The binder covers a surface of its target, a fibronectin type-III domain-containing protein from jawed vertebrates, that takes in several strands, a short helical stretch and nearby loops. Hydrophobic side chains lie there among acidic and basic ones.

Target sequence: MSAGEAGCSLCPEHSYTEEAGSMQCHCKDDYYRLPLDPPSVPCTKPPTAPQTLGYSTRQSAVVLDWKPPEDSGGRTDITYNALCSRCAVTLQACGPCDSRIEFVPQQLGLVDTAVTVVNLLPYVNYTFRVEAVNGVSDLSPAPRMYVEITVAMSQGGWQPVVRTAVIWCAMLSLCNTIRITKDKNRIQRSAGLNKTVLVSALN

The binder is a nanobody of 116 residues, starting from this sequence: EVQLVESGGGQVETGGSLRLSCQASGSISSFMRMAWFRQRPGKEREFVATIRIRNNAITYGSSVKGRFTISRDNAKSTVYLQMNSLKPEDTAVYYCYARGYFSESWGQGTQVTVSS

Backbone model:
Amino acid sequence: MSAGEAGCSLCPEHSYTEEAGSMQCHCKDDYYRLPLDPPSVPCTKPPTAPQTLGYSTRQSAVVLDWKPPEDSGGRTDITYNALCSRCAVTLQACGPCDSRIEFVPQQLGLVDTAVTVVNLLPYVNYTFRVEAVNGVSDLSPAPRMYVEITVAMSQGGWQPVVRTAVIWCAMLSLCNTIRITKDKNRIQRSAGLNKTVLVSALN
Amino acid sequence: EVQLVESGGGQVETGGSLRLSCQASGSISSFMRMAWFRQRPGKEREFVATIRIRNNAITYGSSVKGRFTISRDNAKSTVYLQMNSLKPEDTAVYYCYARGYFSESWGQGTQVTVSS
Repeated sequence: MSAGEAGCSLCPEHSYTEEAGSMQCHCKDDYYRLPLDPPSVPCTKPPTAPQTLGYSTRQSAVVLDWKPPEDSGGRTDITYNALCSRCAVTLQACGPCDSRIEFVPQQLGLVDTAVTVVNLLPYVNYTFRVEAVNGVSDLSPAPRMYVEITVAMSQGGWQPVVRTAVIWCAMLSLCNTIRITKDKNRIQRSAGLNKTVLVSALN
Repeated sequence: EVQLVESGGGQVETGGSLRLSCQASGSISSFMRMAWFRQRPGKEREFVATIRIRNNAITYGSSVKGRFTISRDNAKSTVYLQMNSLKPEDTAVYYCYARGYFSESWGQGTQVTVSS
């Protein structure tokens, strides 16, 4: 809606007129309108970060999942971008992930709240970020809001150095949910685990 | 870290033209998108134009569409903003912006002043 000198209507939420009698409603700071947005609807803003980013692992793949942002910014056209990097701790530098890595169904413009990342290298720590965007996100100068998580890839291979603590766990998250029972001193340790989850973790 | 340096600002009469340049210290082919924003006196920074690097998808702000053109030159690692039919309300500091996967970079800005 717009305001004017005669018969004016209130501007839609998050908008205002600069001058009395103006037929043009301008969005308030941090709010935006696309050309195709109906003039009668409120101005909108970019969404907040996605919530509750988690992961589960398979051999050389990771399934990332999250919840929608707490604030959609007043739009229903939310999509997500999944971003991957590796950061060298000793160099305090981050770089792109290997070009062979693939996101399924896609890396950018995801409509669902999950994505599978495949072709990950063993024994590499990957940092994944997920950001939510909507139709007005590119119009905002504000930094994008995201959630991130670092995932350590393990292939479950025999490692003499790590046999005492992690030999049976494919991923740290699986180890946190499995009770490791005392067993003989072998790699097949924890054969007395109380669930079949350990067998899955070995893969 | 990528550095962005704007140039080409200055004073021009209403109806005139200016071309802004933004040179990146590294290859721009590694970015997801580059953009121009501006900050008019007493106002918040506002969107002017953006170009997505991989597919050249371009979007303009409604107040500049038809008058401004964003373009790029990968060999020079430079993005341009051609500003035609300038109006006094285009007076602002113009900022170059680049968005990578894990980084965002802003230039220091270049002043454009359009006189009556």

Residues are numbered sequentially along each chain, not by an antibody scheme. All structures and effects described here are computed, with each design judged at its predicted interface, and none has been measured. Every mutant is made from, and compared with, the best design so far, called the template.

What happens when the binder takes R33A in CDR1 and Y101R in CDR3?

Prediction: The pair is computed to be strongly unfavorable, and the mutant cannot be placed reliably on the target. In the template, the binder's Arg33 lies against the target's Asp138 and forms a salt bridge with it, which alanine cannot do. The binder's Tyr101 only grazes the target's Leu83 and Gln107. Losing the salt bridge is a plausible cause, but the new charge at 101 may also matter.

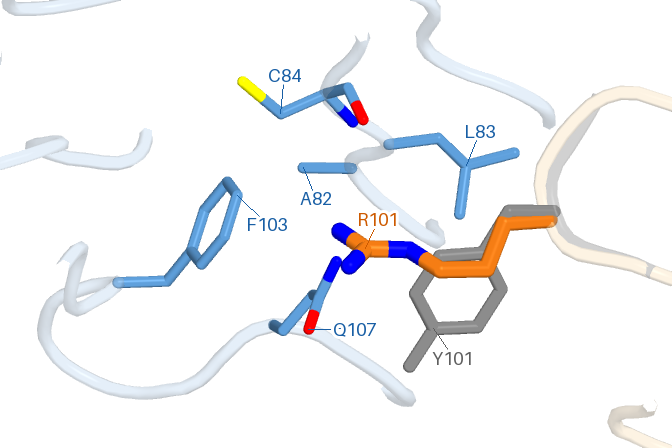
Y101R is overlaid on the template's pose near the target's Leu83, Cys84 and Gln107, with the old side chain gray, the new one orange and target residues blue. Throughout, dashed lines are the polar contacts of just the one model drawn; the text follows the consensus of the predictions, so the two can differ.

How does the binder fare with M32L in CDR1 and F102W in CDR3?

Prediction: This combination is computed to be favorable and becomes the template. The binder's Phe102 rests on the target's Leu83, Cys84, Ser85 and Arg129. Trp102 keeps these contacts, reaches Thr127 as well, and hydrogen-bonds through its backbone to Arg129. Meanwhile the binder's Leu32 only brushes the target's Leu108, which Met32 packs against. A broader ring lying across the strands may explain the gain, though the two mutations are not tested apart.

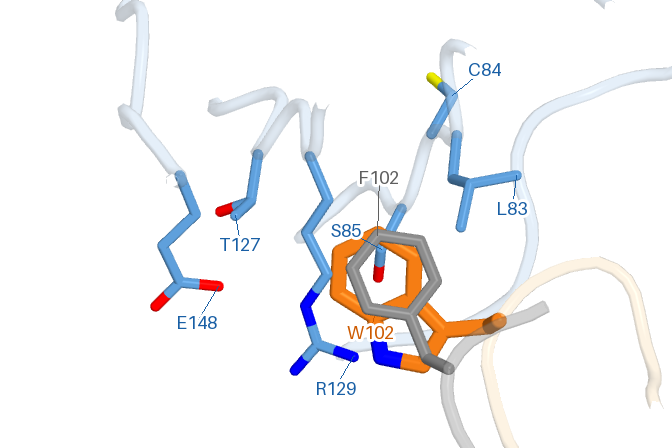
F102W is shown with the target's Leu83, Cys84, Ser85, Thr127 and Arg129.

What does S103D do in CDR3?

Prediction: The mutation is computed to be favorable, and it is carried forward. Neither serine nor aspartate at binder position 103 makes a lasting contact with the target. The nearby binder residue Tyr101, however, now packs against the target's Leu108. Aspartate may act indirectly by shifting the loop, but its own contacts offer no explanation.

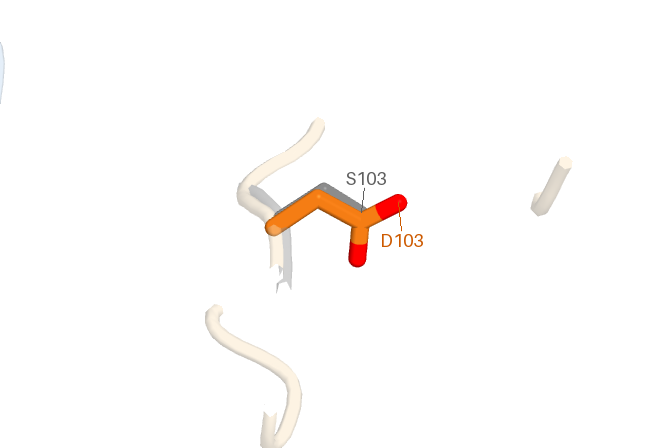
S103D is shown with no target residue near enough to be drawn.

What follows from W102N and E104W, both in CDR3?

Prediction: Together they are computed to be highly unfavorable, with no dependable pose for the mutant. In this template the binder's Trp102 covers the target's Leu83 to Ser85 and Thr127 to Arg129, an area that a small, polar asparagine could hardly fill. The binder's Glu104 lightly touches the target's Pro143 and Arg144. A ring at 104 evidently does not make up for the one removed at 102, and may itself be disruptive.

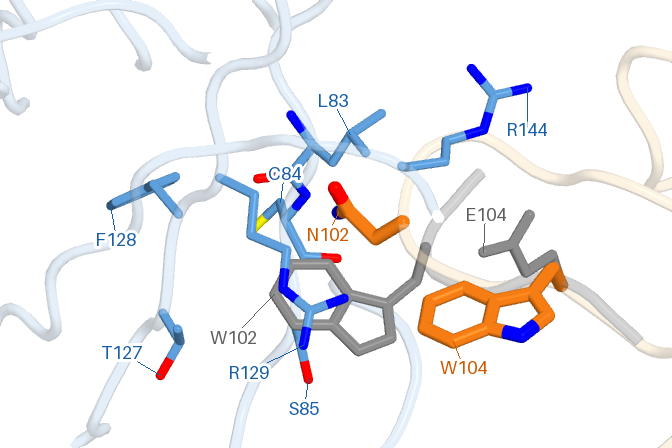
W102N and E104W are overlaid on the template's pose beside the target's Leu83, Ser85, Thr127, Arg129 and Arg144.

What is the effect of Y101M with W102E at the same CDR3 site?

Prediction: The computed effect is strongly unfavorable. The binder's Glu102 touches and hydrogen-bonds to the target's Ser85 and keeps the backbone bond to Arg129, but the rest of the tryptophan's packing is gone. The binder's Met101 settles on the target's Leu83, whereas Tyr101 lies on Gln107 and Leu108. A new hydrogen bond seems a poor exchange for the surface covered by two aromatic rings.

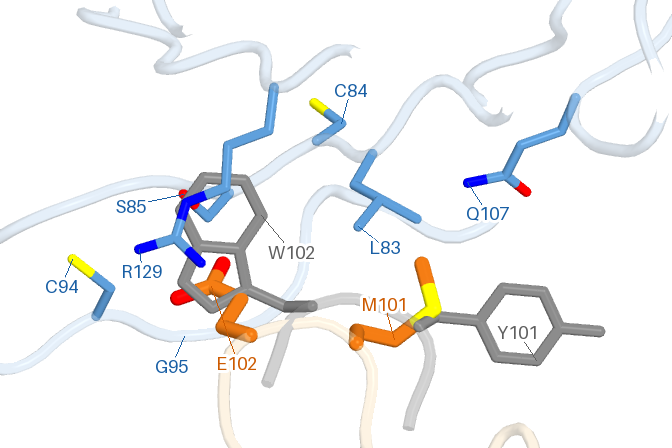
W102E and Y101M are shown with the target's Leu83, Cys84, Ser85, Gln107 and Arg129.

How does the interface respond to L32K in CDR1?

Prediction: This single mutation is computed to be very unfavorable, and no convincing pose is found. In the current template, the binder's Leu32 packs against the target's Leu108. Lysine would bring a charged, water-seeking group to that hydrophobic contact. Since methionine and leucine both fit here, the position appears to need a nonpolar side chain.

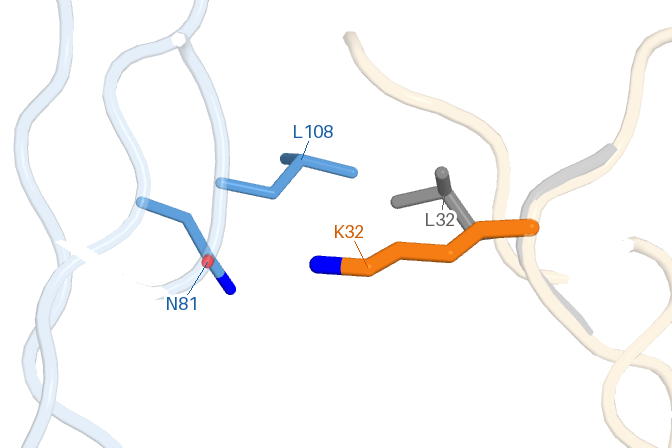
L32K is overlaid on the template's pose near the target's Asn81 and Leu108.

What comes of R52G in CDR2 together with Y97G in CDR3?

Prediction: The two glycines are computed to be strongly unfavorable, leaving the binding mode uncertain. The binder's Arg52 provides a second salt bridge to the target's Asp138, and glycine leaves no side chain to meet that residue. The binder's Tyr97 has no persistent target contact, but glycine there could loosen the base of CDR3. Either change could be responsible.

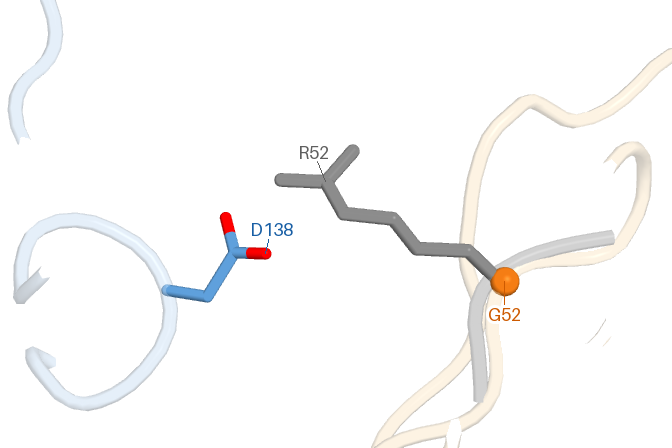
R52G is overlaid on the template's pose beside the target's Asp138.

How do R33K in CDR1 and E104G in CDR3 compare with the template?

Prediction: They are computed to be about neutral, so the template stays. Like arginine, the binder's Lys33 packs against the target's Asp138, forms the salt bridge and sits near the similarly charged Arg144. Gly104 gives up the binder's light touch on the target's Pro143 and Arg144. This suggests that either long, basic side chain serves at 33, and that the glutamate at 104 adds little.

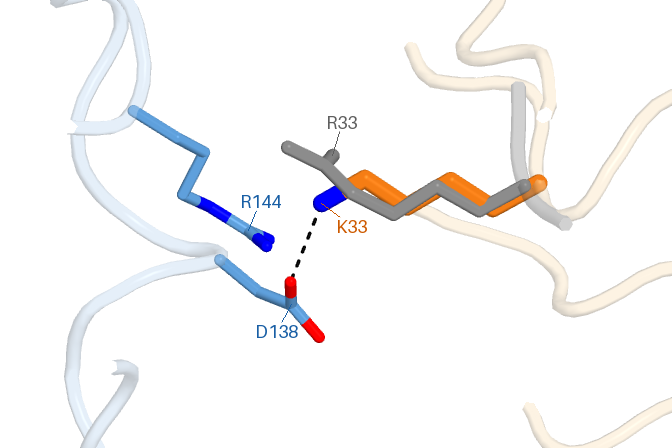
R33K is shown with the target's Asp138 and Arg144.

What do Y97R and R99K do in CDR3?

Prediction: Their net effect is computed to be roughly neutral, and neither is kept. The binder's Lys99 preserves the salt bridge that Arg99 makes with the target's Glu131, and packs against the target's Arg144. Unlike tyrosine, the binder's Arg97 reaches the target, hydrogen-bonding to the backbone of Asp138 and Ser140. Elsewhere the binder's Thr59 meets the target's Pro35, but the binder's Arg52 loses its salt bridge to Asp138. The gains and the loss may cancel.

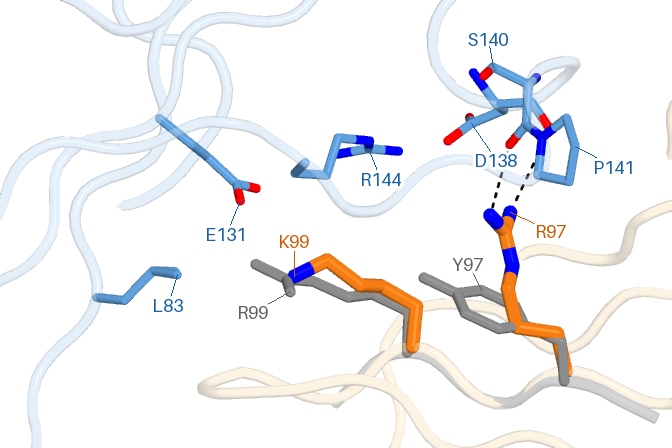
R99K and Y97R are shown with the target's Glu131, Asp138, Ser140 and Arg144.

What happens with R33N in CDR1 and R99H in CDR3?

Prediction: This mutant is computed to be much less favorable than the template. The binder's Asn33 hardly reaches the target's Asp138 and Arg144. The binder's His99 hydrogen-bonds to the target's Glu131 and Arg144, and its Glu104 packs more closely on the target's Pro143 and Arg144. Yet the salt bridges from both 33 and 99 are gone, and the new contacts apparently cannot replace them.

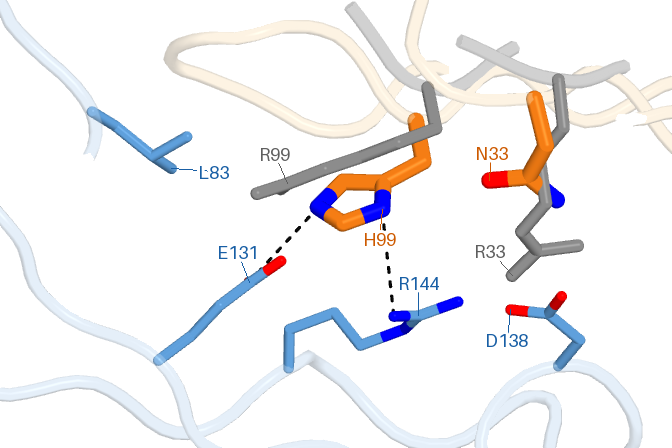
R99H and R33N are shown with the target's Glu131, Asp138 and Arg144.

How does the binder take R99D and W102Y in CDR3?

Prediction: A large unfavorable change is computed, and the mutant has no trustworthy pose. Aspartate at binder position 99 would face the target's Glu131 with a like charge, where arginine forms a salt bridge. Tyrosine at 102 keeps an aromatic ring for the strand patch, though a smaller one. The charge reversal is the likelier cause, but it is not tested alone.

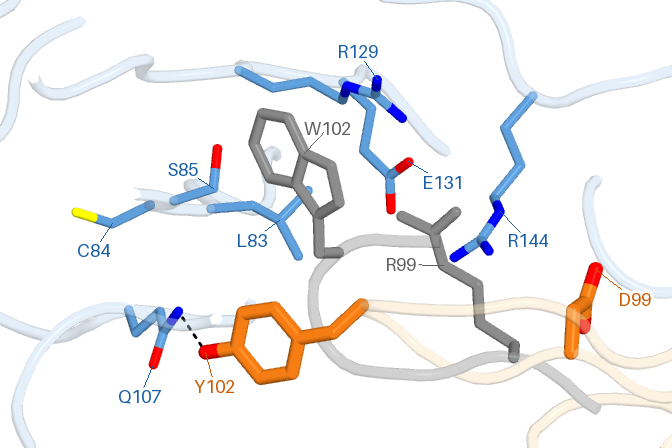
W102Y and R99D are overlaid on the template's pose near the target's Leu83, Ser85, Arg129, Glu131 and Arg144.

What results from R33M in CDR1 and Y97P in CDR3?

Prediction: The outcome is computed to be strongly unfavorable. The binder's Met33 still lies against the target's Asp138, but without a charge it forms no salt bridge. Length alone therefore seems insufficient at 33. The binder's Pro97, like the tyrosine, makes no regular target contact, although proline could distort the backbone leading into CDR3 and share the blame.

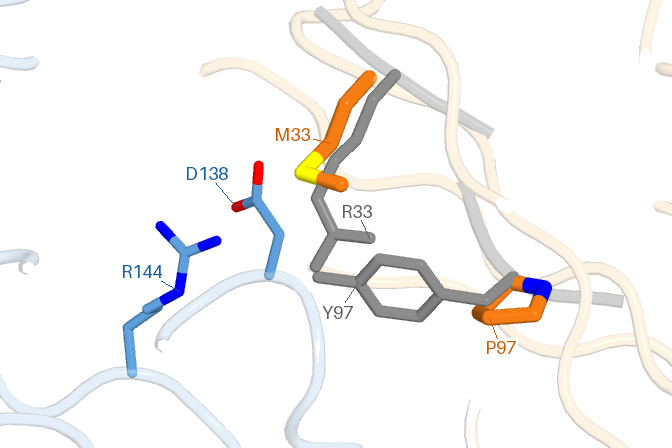
R33M and Y97P are shown with the target's Asp138 and Arg144.

Where do R99Q and W102F leave the CDR3 interface?

Prediction: The pair is computed to be unfavorable. The binder's Gln99 trades the salt bridge with the target's Glu131 for a hydrogen bond, while the backbones of the binder's Gly100 and Asp103 gain bonds to the target's Arg144. The binder's Phe102 keeps the tryptophan's contacts except the one with the target's Phe128, so reaching Thr127 and bonding to Arg129 do not require tryptophan. The lost charge and the smaller ring may both contribute.

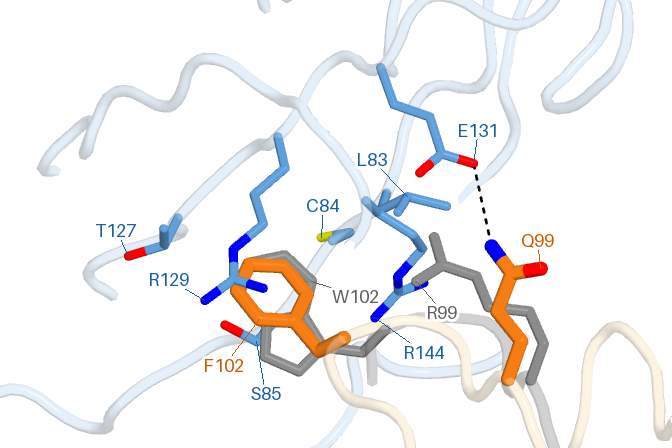
W102F and R99Q are shown with the target's Leu83, Ser85, Thr127, Arg129, Glu131 and Arg144.

What is the effect of R52Y and A57E in CDR2?

Prediction: These mutations are computed to be favorable, and both enter the template. In place of arginine's salt bridge, the binder's Tyr52 packs against the target's Asp138 and hydrogen-bonds to it. Binder position 57 makes no sustained contact as alanine or glutamate, and the binder's Tyr101 slips away from the target's Gln107. With the binder's Arg33 already supplying a countercharge, Asp138 may be better served by a ring and a hydroxyl, though an indirect role for Glu57 remains possible.

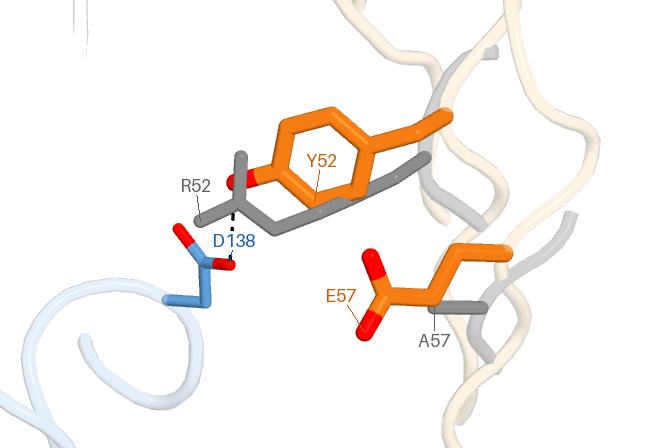
R52Y and A57E are shown with the target's Asp138.

What do R33K in CDR1 and Y52E in CDR2 bring?

Prediction: The change is computed to be unfavorable, and the template is retained. The binder's Lys33 again keeps the salt bridge to the target's Asp138. The binder's Glu52, however, loses the tyrosine's packing and hydrogen bond and puts a negative charge beside that aspartate. Added packing of the binder's Arg99 on the target's Arg144, and of Tyr101 on the target's Gln107, does not compensate. Because R33K is tolerated in an earlier mutant, Glu52 is the probable cause.

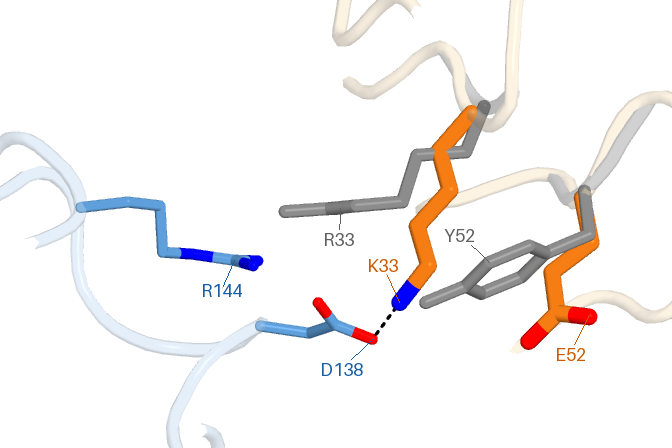
R33K and Y52E are shown with the target's Asp138 and Arg144.

The best design overall carries M32L, R52Y, A57E, F102W and S103D. It is computed to be far more favorable than the starting design, and its interface is predicted with confidence.

Its sequence is: EVQLVESGGGQVETGGSLRLSCQASGSISSFLRMAWFRQRPGKEREFVATIYIRNNEITYGSSVKGRFTISRDNAKSTVYLQMNSLKPEDTAVYYCYARGYWDESWGQGTQVTVSS

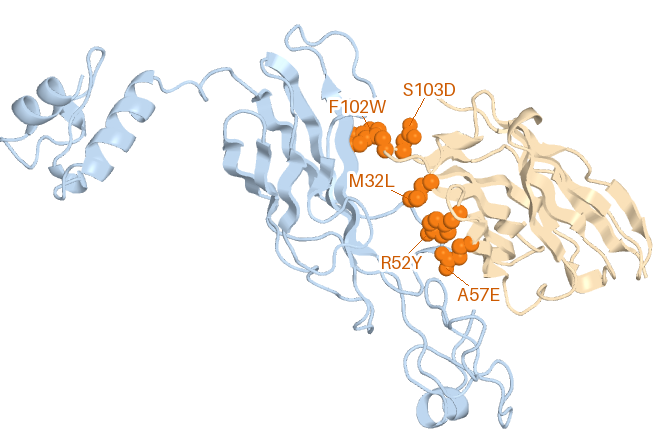
The whole final complex is shown with the target pale blue, the binder pale orange and the side chains that differ from the start as orange spheres.

What does this target want from a binder?

The predictions favor long, basic side chains at binder positions 33 and 99, paired with the target's Asp138 and Glu131. Arginine or lysine appears to serve, despite the target's nearby Arg144. They also favor a large aromatic residue at 102, preferably tryptophan, spread over the target's Leu83 to Ser85, Thr127 and Arg129. At 52, the best design uses tyrosine to pack and hydrogen-bond against the target's Asp138.

Near the target's Leu108, the predictions favor a nonpolar residue at binder position 32 and tyrosine at 101, whose packing appears along with aspartate at 103. The binder's framework residues Phe37, Arg45, Phe47 and Trp106 cover the target's Leu139 to Pro141 in both the starting and final designs, though no mutant tests them.

The changes to avoid are lysine at 32, loss of positive charge at 33 or 99, acidic residues facing the target's Asp138 or Glu131, and smaller polar residues at 102. Glycine at 52 and glycine or proline at 97 are also suspect. Apart from lysine at 32, these warnings rest on paired mutations, so the part played by each is an inference.